An isoleucine set among aspartates, a hydrophobic side chain in an acidic loop, is the most distinctive residue of this site on a DUF4431 domain-containing protein from Neisseriaceae. The binder is a nanobody (VHH). Every structure and outcome here is computed by a predictive model, and no binding has been measured.

Target sequence: MKRLLALLFLCVSLPALAYEYKYGEWVAFTGKLQTMRGGWMAIVLDKPITVVPKPGDDDGIDTPETGVRIMQLAMSSPEHFRQYRQFKGRMARVQCETLFHSHTAHHQTPVLCSVARISAPDRP

Starting nanobody: QVQLVESGGGVVQPGRSLRLSCAASGSTSSIIIMGWYRQAPGKQRELVASILVAMGTTNYADSVKGRFTISRDNSKNTMYLQMNSLKPEDTAVYYCYALARIRDEGGKRQSKRYWGQGTQVTVSS

The predicted pose of the binder on its target:
Amino acid sequence: MKRLLALLFLCVSLPALAYEYKYGEWVAFTGKLQTMRGGWMAIVLDKPITVVPKPGDDDGIDTPETGVRIMQLAMSSPEHFRQYRQFKGRMARVQCETLFHSHTAHHQTPVLCSVARISAPDRP
Amino acid sequence: QVQLVESGGGVVQPGRSLRLSCAASGSTSSIIIMGWYRQAPGKQRELVASILVAMGTTNYADSVKGRFTISRDNSKNTMYLQMNSLKPEDTAVYYCYALARIRDEGGKRQSKRYWGQGTQVTVSS
């Protein structure tokens, strides 16, 4: 009885991911800024996201990724490091000028954010 | 609106060096990332090296780390791949790529990848 109910619940395809994004998108996220072991900088999201290729961008390079909770931050200026330090260990808003897929062992997460700006979270 | 032209490929013996060049033209100020992919016959295209243009941050595939060096001439919009200690498994077509800022038809900010046509590197005795 209890195991059958659990199996029936699992067979109901509940949406596990509320948010879908595309590689190459100008998009912002709110999450905790965390410096990981090894020194790389990340945003940790409170809800997982899915990132998929744009329609027509099917060159086999940017593969779909689901359940993305952690994105390594790629800094584009010295100012971005200053902004990161201001919010390190706390919630912040990160504007990504693009999302891109990991291509080397030095990319620590499947999806990365190329940072445009880091600021205080937008919460009332 | 970015064009990429590779050069410097060729046939070399194992242990030798080659230097690939990639000249960028068009909207070059919009480039965020430049890099090199390679594709051997019957294999998927794989990243070799990349450079984040603004900060000069480089990344390498494990198979080439310590042997290959990516660099960029800030004044010429040209990226280089110095390939040392070449091995037969480095044989491939090498493609330059760039990820650049664009605006779509609605004026929304996006980015797009651009590819060169490729240059052949063959390492054999």

Residues are numbered sequentially along each chain, not by an antibody scheme. In the starting model, that isoleucine, target I61, lies against the nanobody's framework residues Y37, R45 and W115 and against R113 of CDR3. Other CDR3 residues reach target G24, W26, K54, E97 and T98. CDR1 rests on the strand bearing target E97 and F100, while CDR2 meets the target around A74 to F81 and at H106 and H107. Each candidate is made from the baseline, the best design so far, and compared with it.

R113K, in CDR3, is predicted to improve binding. The arginine forms salt bridges with target D59 and D62 and leans on I61. The lysine keeps those bridges and adds one to D57 but leaves I61, and binder L52 loses its contact with target A74. A positive charge plausibly suits this acidic loop, though both side chains supply one, and the contacts alone do not establish why lysine is preferred. R113K enters the baseline.

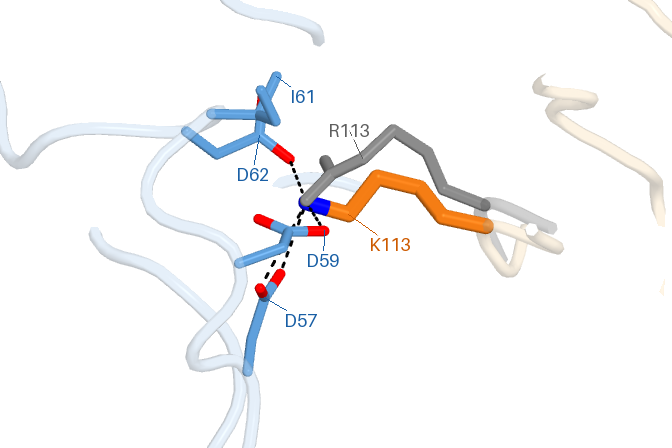
R113K beside target D57, D59, I61 and D62, with the old side chain in gray, the new one in orange and target residues in blue. The close-ups each come from a single predicted structure, whose polar contacts are dashed; the description keeps to bonds found in a majority of the models.

With L52M, in CDR2, predicted affinity is essentially unchanged. The leucine only grazes target M75, whereas the methionine rests against A74, and framework K65 gains a contact with target H106. Either hydrophobic side chain seems acceptable here, and added contacts need not mean a better design. The baseline keeps L52.

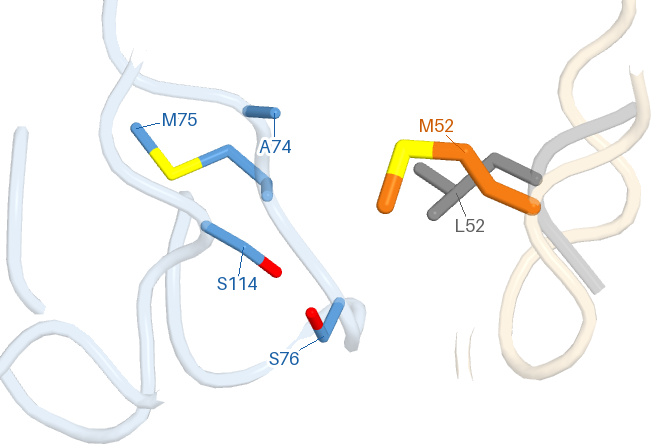
L52M with target A74, M75, S76 and S114.

L52P + S111Q ranks far lower. The model cannot place this candidate reliably, so only the old contacts offer clues. L52 has little contact to lose, but S111 in CDR3 is closely engaged: its backbone hydrogen-bonds to the backbone of target G24 and to K54, and the residue also bonds to T98. Glutamine may be too long for that space, or proline may distort CDR2. The two effects cannot be separated, and neither mutation is kept.

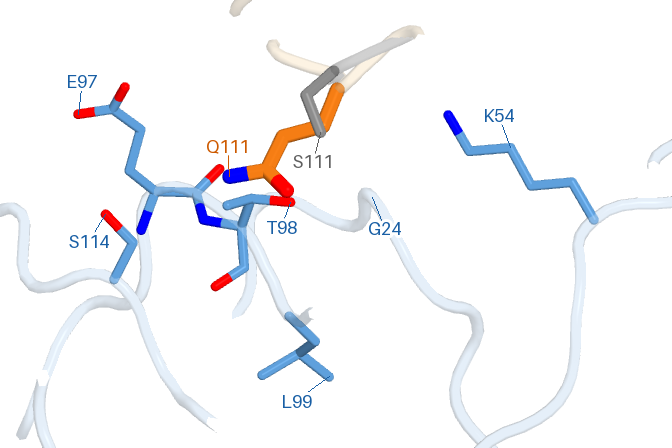
S111Q, overlaid on the baseline's pose, among target G24, K54, E97, T98, L99 and S114.

Predicted affinity falls steeply with N59Q + R109F. In the baseline, N59 of CDR2 lies against target T104 and H106, and R109 of CDR3 against W26. The candidate has no dependable binding geometry. Phenylalanine might look like a natural partner for tryptophan, but it lacks the charge and flexibility of arginine, while glutamine pushes an amide farther toward the target loop. Either could be responsible, and both are dropped.

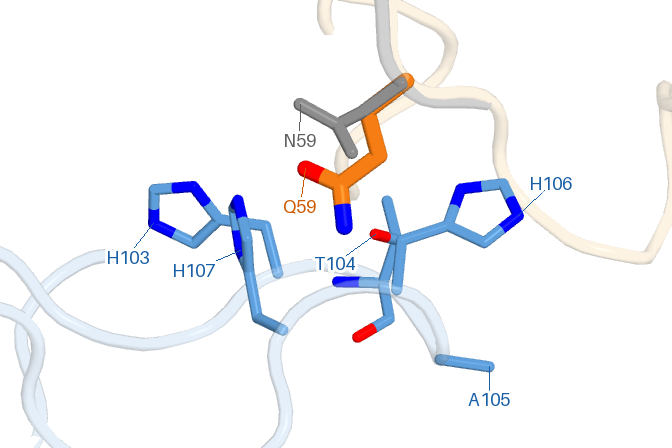
N59Q, superimposed on the baseline's pose, near target H103, T104, A105, H106 and H107.

A54D + S111Y is a much poorer predicted binder. A54 in CDR2 ordinarily touches target S76, and S111 makes its hydrogen bonds to G24, K54 and T98. After the change, the nanobody's position is uncertain. An aromatic ring could crowd the serine's niche, although the new negative charge in CDR2 may also contribute. The baseline stands.

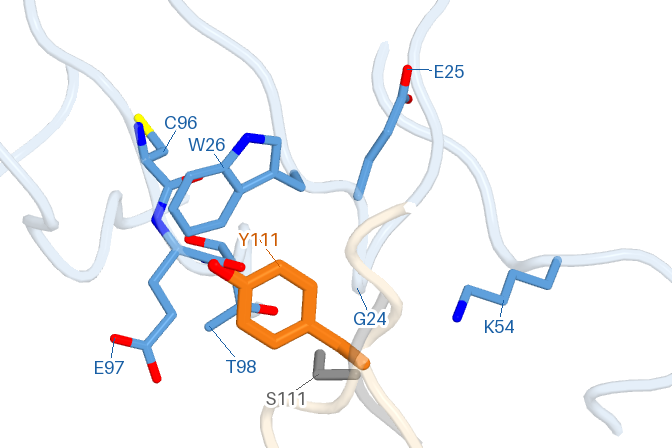
S111Y, placed on the baseline's pose, with target G24, E25, W26, K54, C96, E97 and T98.

Under Q110F, in CDR3, the modelled interface deteriorates sharply. The glutamine hydrogen-bonds to target K54, whereas the phenylalanine can only lie against it. Binder K113 also loses its salt bridge to target D57. Because this mutation comes alone, the loss belongs to it, and the likely lesson is that the target lysine is better served by a hydrogen-bond acceptor than by a nonpolar ring. Q110 stays.

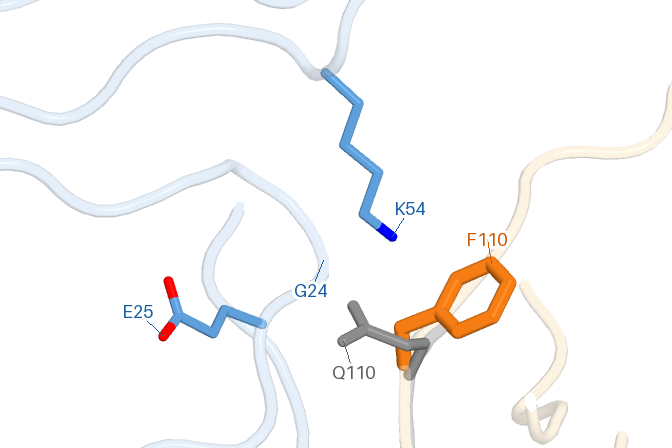
Q110F next to target G24, E25 and K54.

I32R + L99Y is predicted to impair binding severely. I32 in CDR1 sits on target E97 and T98, and the binder's L99, in CDR3, just brushes T98. An arginine near E97 might suggest a salt bridge, but no trustworthy arrangement of the complex emerges to support one. Both replacements are larger and lie by the same target strand, so crowding by one or both is plausible. Neither is carried forward.

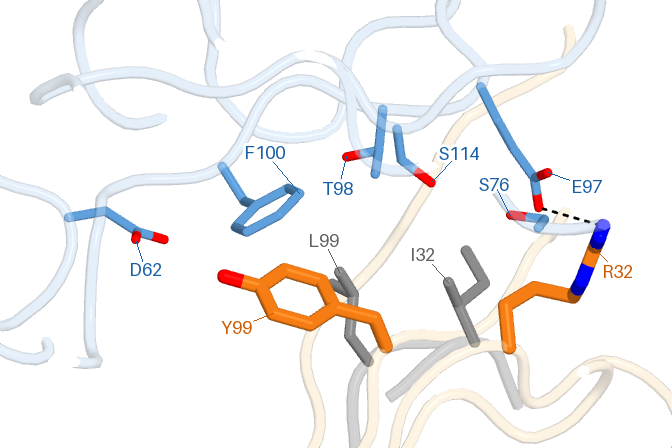
I32R + L99Y with target D62, S76, E97, T98, F100 and S114.

The candidate I33V + K113V ranks far below the baseline. Before the change, I33 in CDR1 contacts target F100, and K113 pairs with D57, D59 and D62. Afterward, the model finds no convincing placement. Valine at 113 cannot form salt bridges, and valine at 33 offers the aromatic ring less surface. Losing the charge looks chemically more drastic, but this pair does not isolate it, and both mutations are discarded.

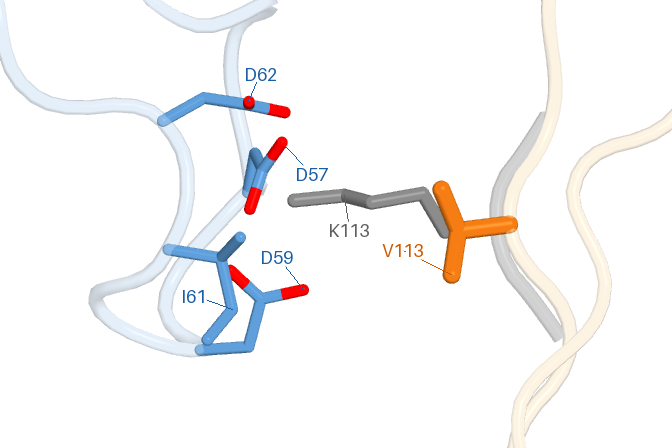
K113V, overlaid on the baseline's pose, beside target D57, D59, I61 and D62.

M55Q, in CDR2, makes predicted affinity fall a long way. The methionine lies along target S76, S77 and P78, where a loop runs into a helix. Glutamine has a similar length, yet it leaves the binding mode unresolved. This suggests that the patch needs the nonpolar character of methionine, since an amide is costly to remove from water unless it finds hydrogen-bond partners. M55 is retained.

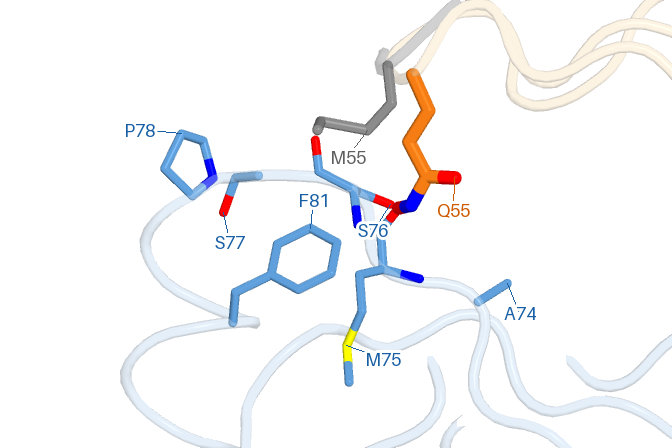
M55Q with target A74, M75, S76, S77, P78 and F81.

R109K yields a poorer predicted binder. Both side chains contact target W26 from CDR3, and binder L99 even settles onto target T98, so no lost contact explains the result. One possibility is that the flat guanidinium group of arginine lies against an indole ring better than the compact amino group of lysine does. The baseline keeps R109.

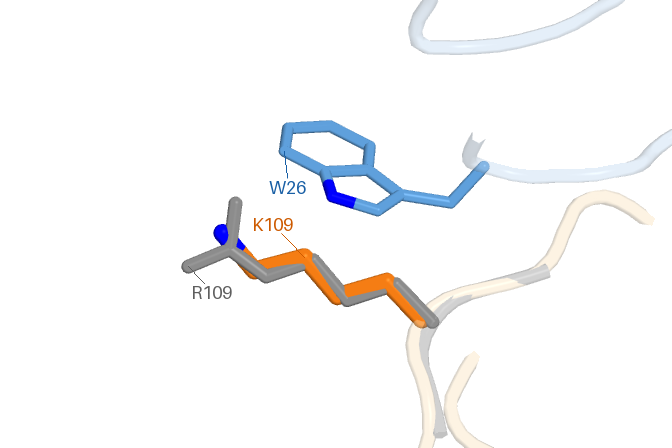
R109K beside target W26.

With S50F, in CDR2, predicted affinity rises greatly. The serine has no consistent contact with the target, while the phenylalanine reaches the loop residue H107. The ring probably fills space that the small serine leaves empty, adding packing without sacrificing an existing interaction. S50F joins R113K in the baseline.

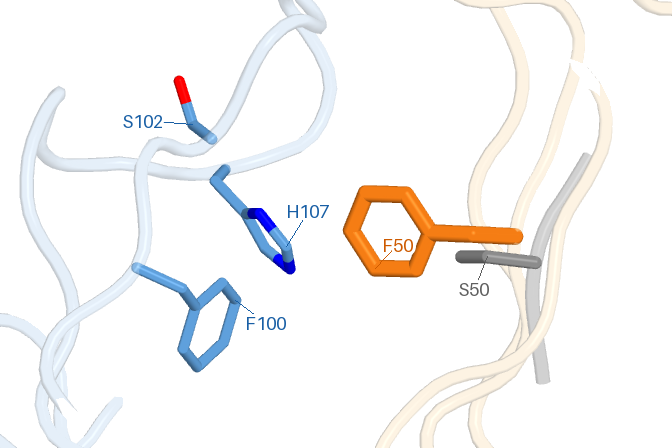
S50F with target F100, S102 and H107.

K113R, which restores the starting residue in CDR3, ranks lower. In this background, arginine forms the same salt bridges as lysine, to target D57, D59 and D62, with its packing shifted from D62 to D57. Binder R101 gains packing against target E97, and W115 loses its packing against D59. Lysine is thus favored in both backgrounds, but simply reaching D57 cannot be the whole reason. Its smaller charged group may fit among the aspartates more comfortably. K113 remains.

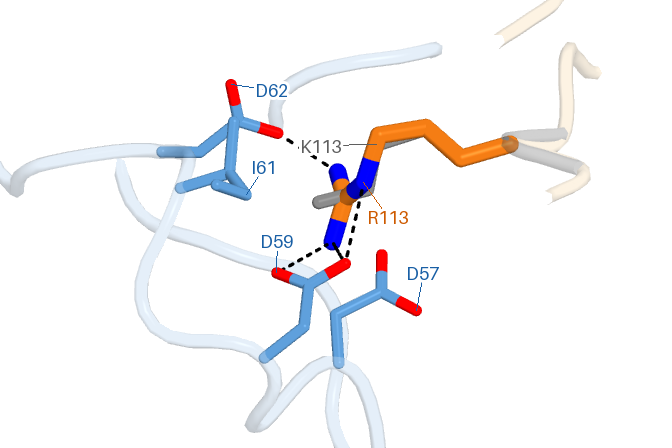
K113R among target D57, D59, I61 and D62.

Q110N leaves the ranking about level. The shorter amide preserves the hydrogen bond from CDR3 to target K54. Elsewhere, binder Y97 and K113 gain contact with target I61, and R101 packs against E97, with no clear benefit. Read alongside Q110F, this suggests that the polar group matters more at this position than the exact length of the side chain. The baseline continues with Q110.

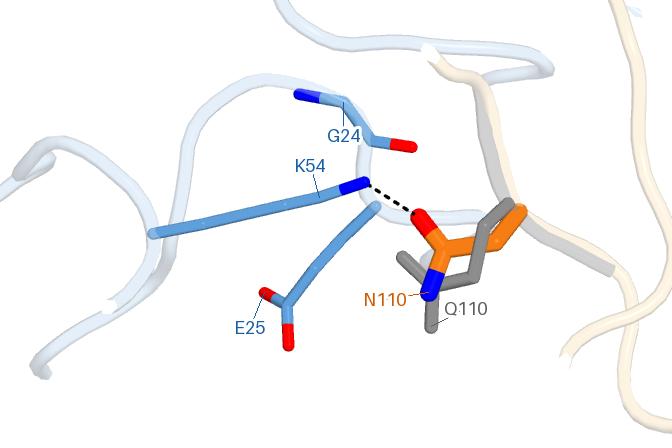
Q110N next to target G24, E25 and K54.

The modelled interface deteriorates greatly with I33P + S111A. Proline in CDR1 keeps only a trace of the isoleucine's contact with target F100. Alanine in CDR3 preserves the backbone pairing with G24 and touches G24 and T98, but it loses the serine's other hydrogen bonds, to G24, K54 and T98. Framework Y37 also loses its hydrogen bond to target H103. New contacts from binder N59, Y97 and L99 to target T104, I61 and F100, respectively, do not compensate. Each mutation removes something plausibly useful, so neither can take all the blame, and neither is kept.

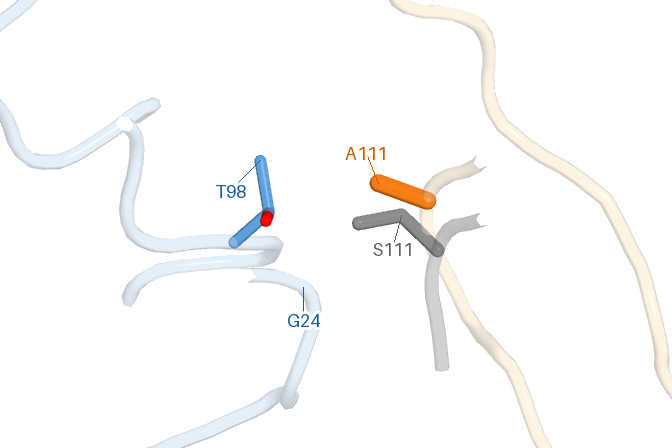
S111A with target G24 and T98.

Y97V + S111Y, both in CDR3, is predicted to impair binding heavily. The baseline's Y97 makes only glancing contact with target I61, while S111 is bonded to G24, K54 and T98. The candidate cannot be positioned with any certainty. Tyrosine at 111 has now fared badly with different partners, which strengthens the suspicion of crowding, although removing the ring at 97 could also unsettle the nanobody itself. The baseline is unchanged.

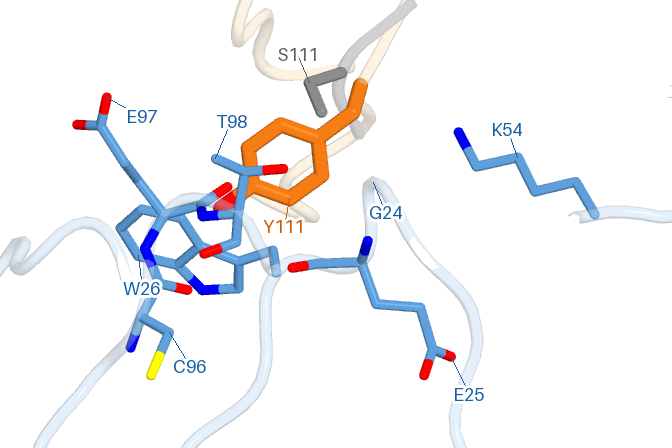
S111Y, superimposed on the baseline's pose, among target G24, E25, W26, K54, C96, E97 and T98.

F50W + A54R, both in CDR2, gives a better predicted binder. Where phenylalanine touches target H107, tryptophan lies against F100 and hydrogen-bonds to the backbone of S102, as its ring NH allows. The arginine at 54 only skims S76, which the alanine contacts more fully. The new interactions point to tryptophan as the likelier contributor, but no candidate separates the two. Both are carried forward.

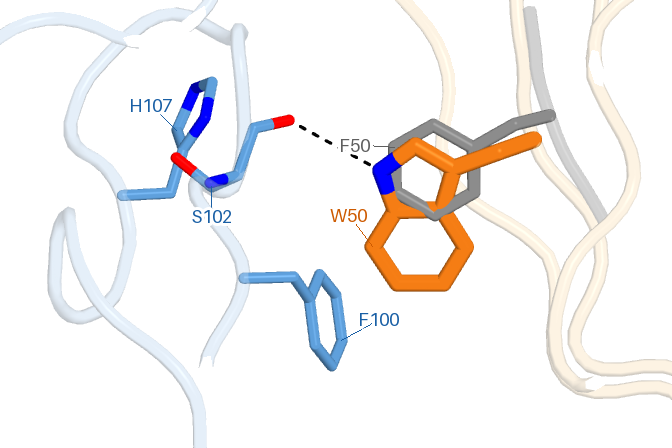
F50W with target F100, S102 and H107.

The best design overall is therefore S50W + A54R + R113K relative to the starting nanobody. It ranks far higher than the start, and its interface is predicted with confidence.

Final nanobody: QVQLVESGGGVVQPGRSLRLSCAASGSTSSIIIMGWYRQAPGKQRELVAWILVRMGTTNYADSVKGRFTISRDNSKNTMYLQMNSLKPEDTAVYYCYALARIRDEGGKRQSKKYWGQGTQVTVSS

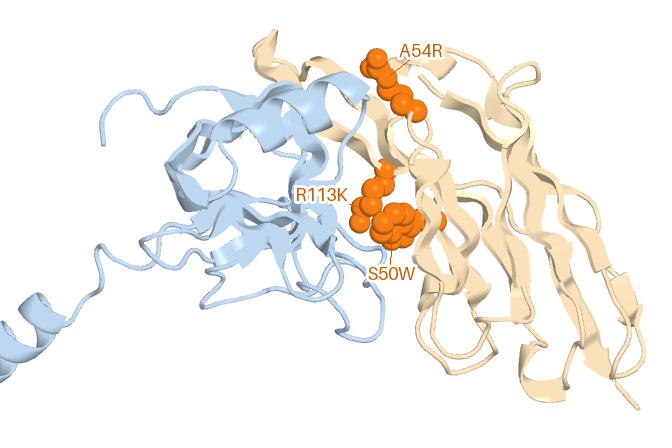
The whole final complex, with the target in pale blue, the nanobody in pale orange and the side chains of S50W + A54R + R113K as orange spheres.

Against this target, the predictions favor a large aromatic side chain at binder position 50, facing target F100, S102 and H107. Phenylalanine brings a large predicted gain by itself, and tryptophan together with R54 ranks higher still. At 113 they favor lysine over arginine for the acidic loop of D57, D59 and D62, and at 109 arginine over lysine for W26, so the two positive residues are not interchangeable. They also favor an amide at 110 for target K54 and methionine at 55 for S76 to P78, while position 52 accepts leucine or methionine.

The best model also retains the framework contacts of Y37, R45 and W115 around target I61, the salt bridge from binder R101 to target E97, the CDR1 isoleucines at 32 and 33, and the small, hydrogen-bonding S111. The predictions argue directly against phenylalanine at 110 and glutamine at 55. With less certainty, because the evidence comes from paired mutations, they discourage replacing S111, removing the charge at 113, enlarging binder residues 32 and 99, and placing proline at 33 or 52.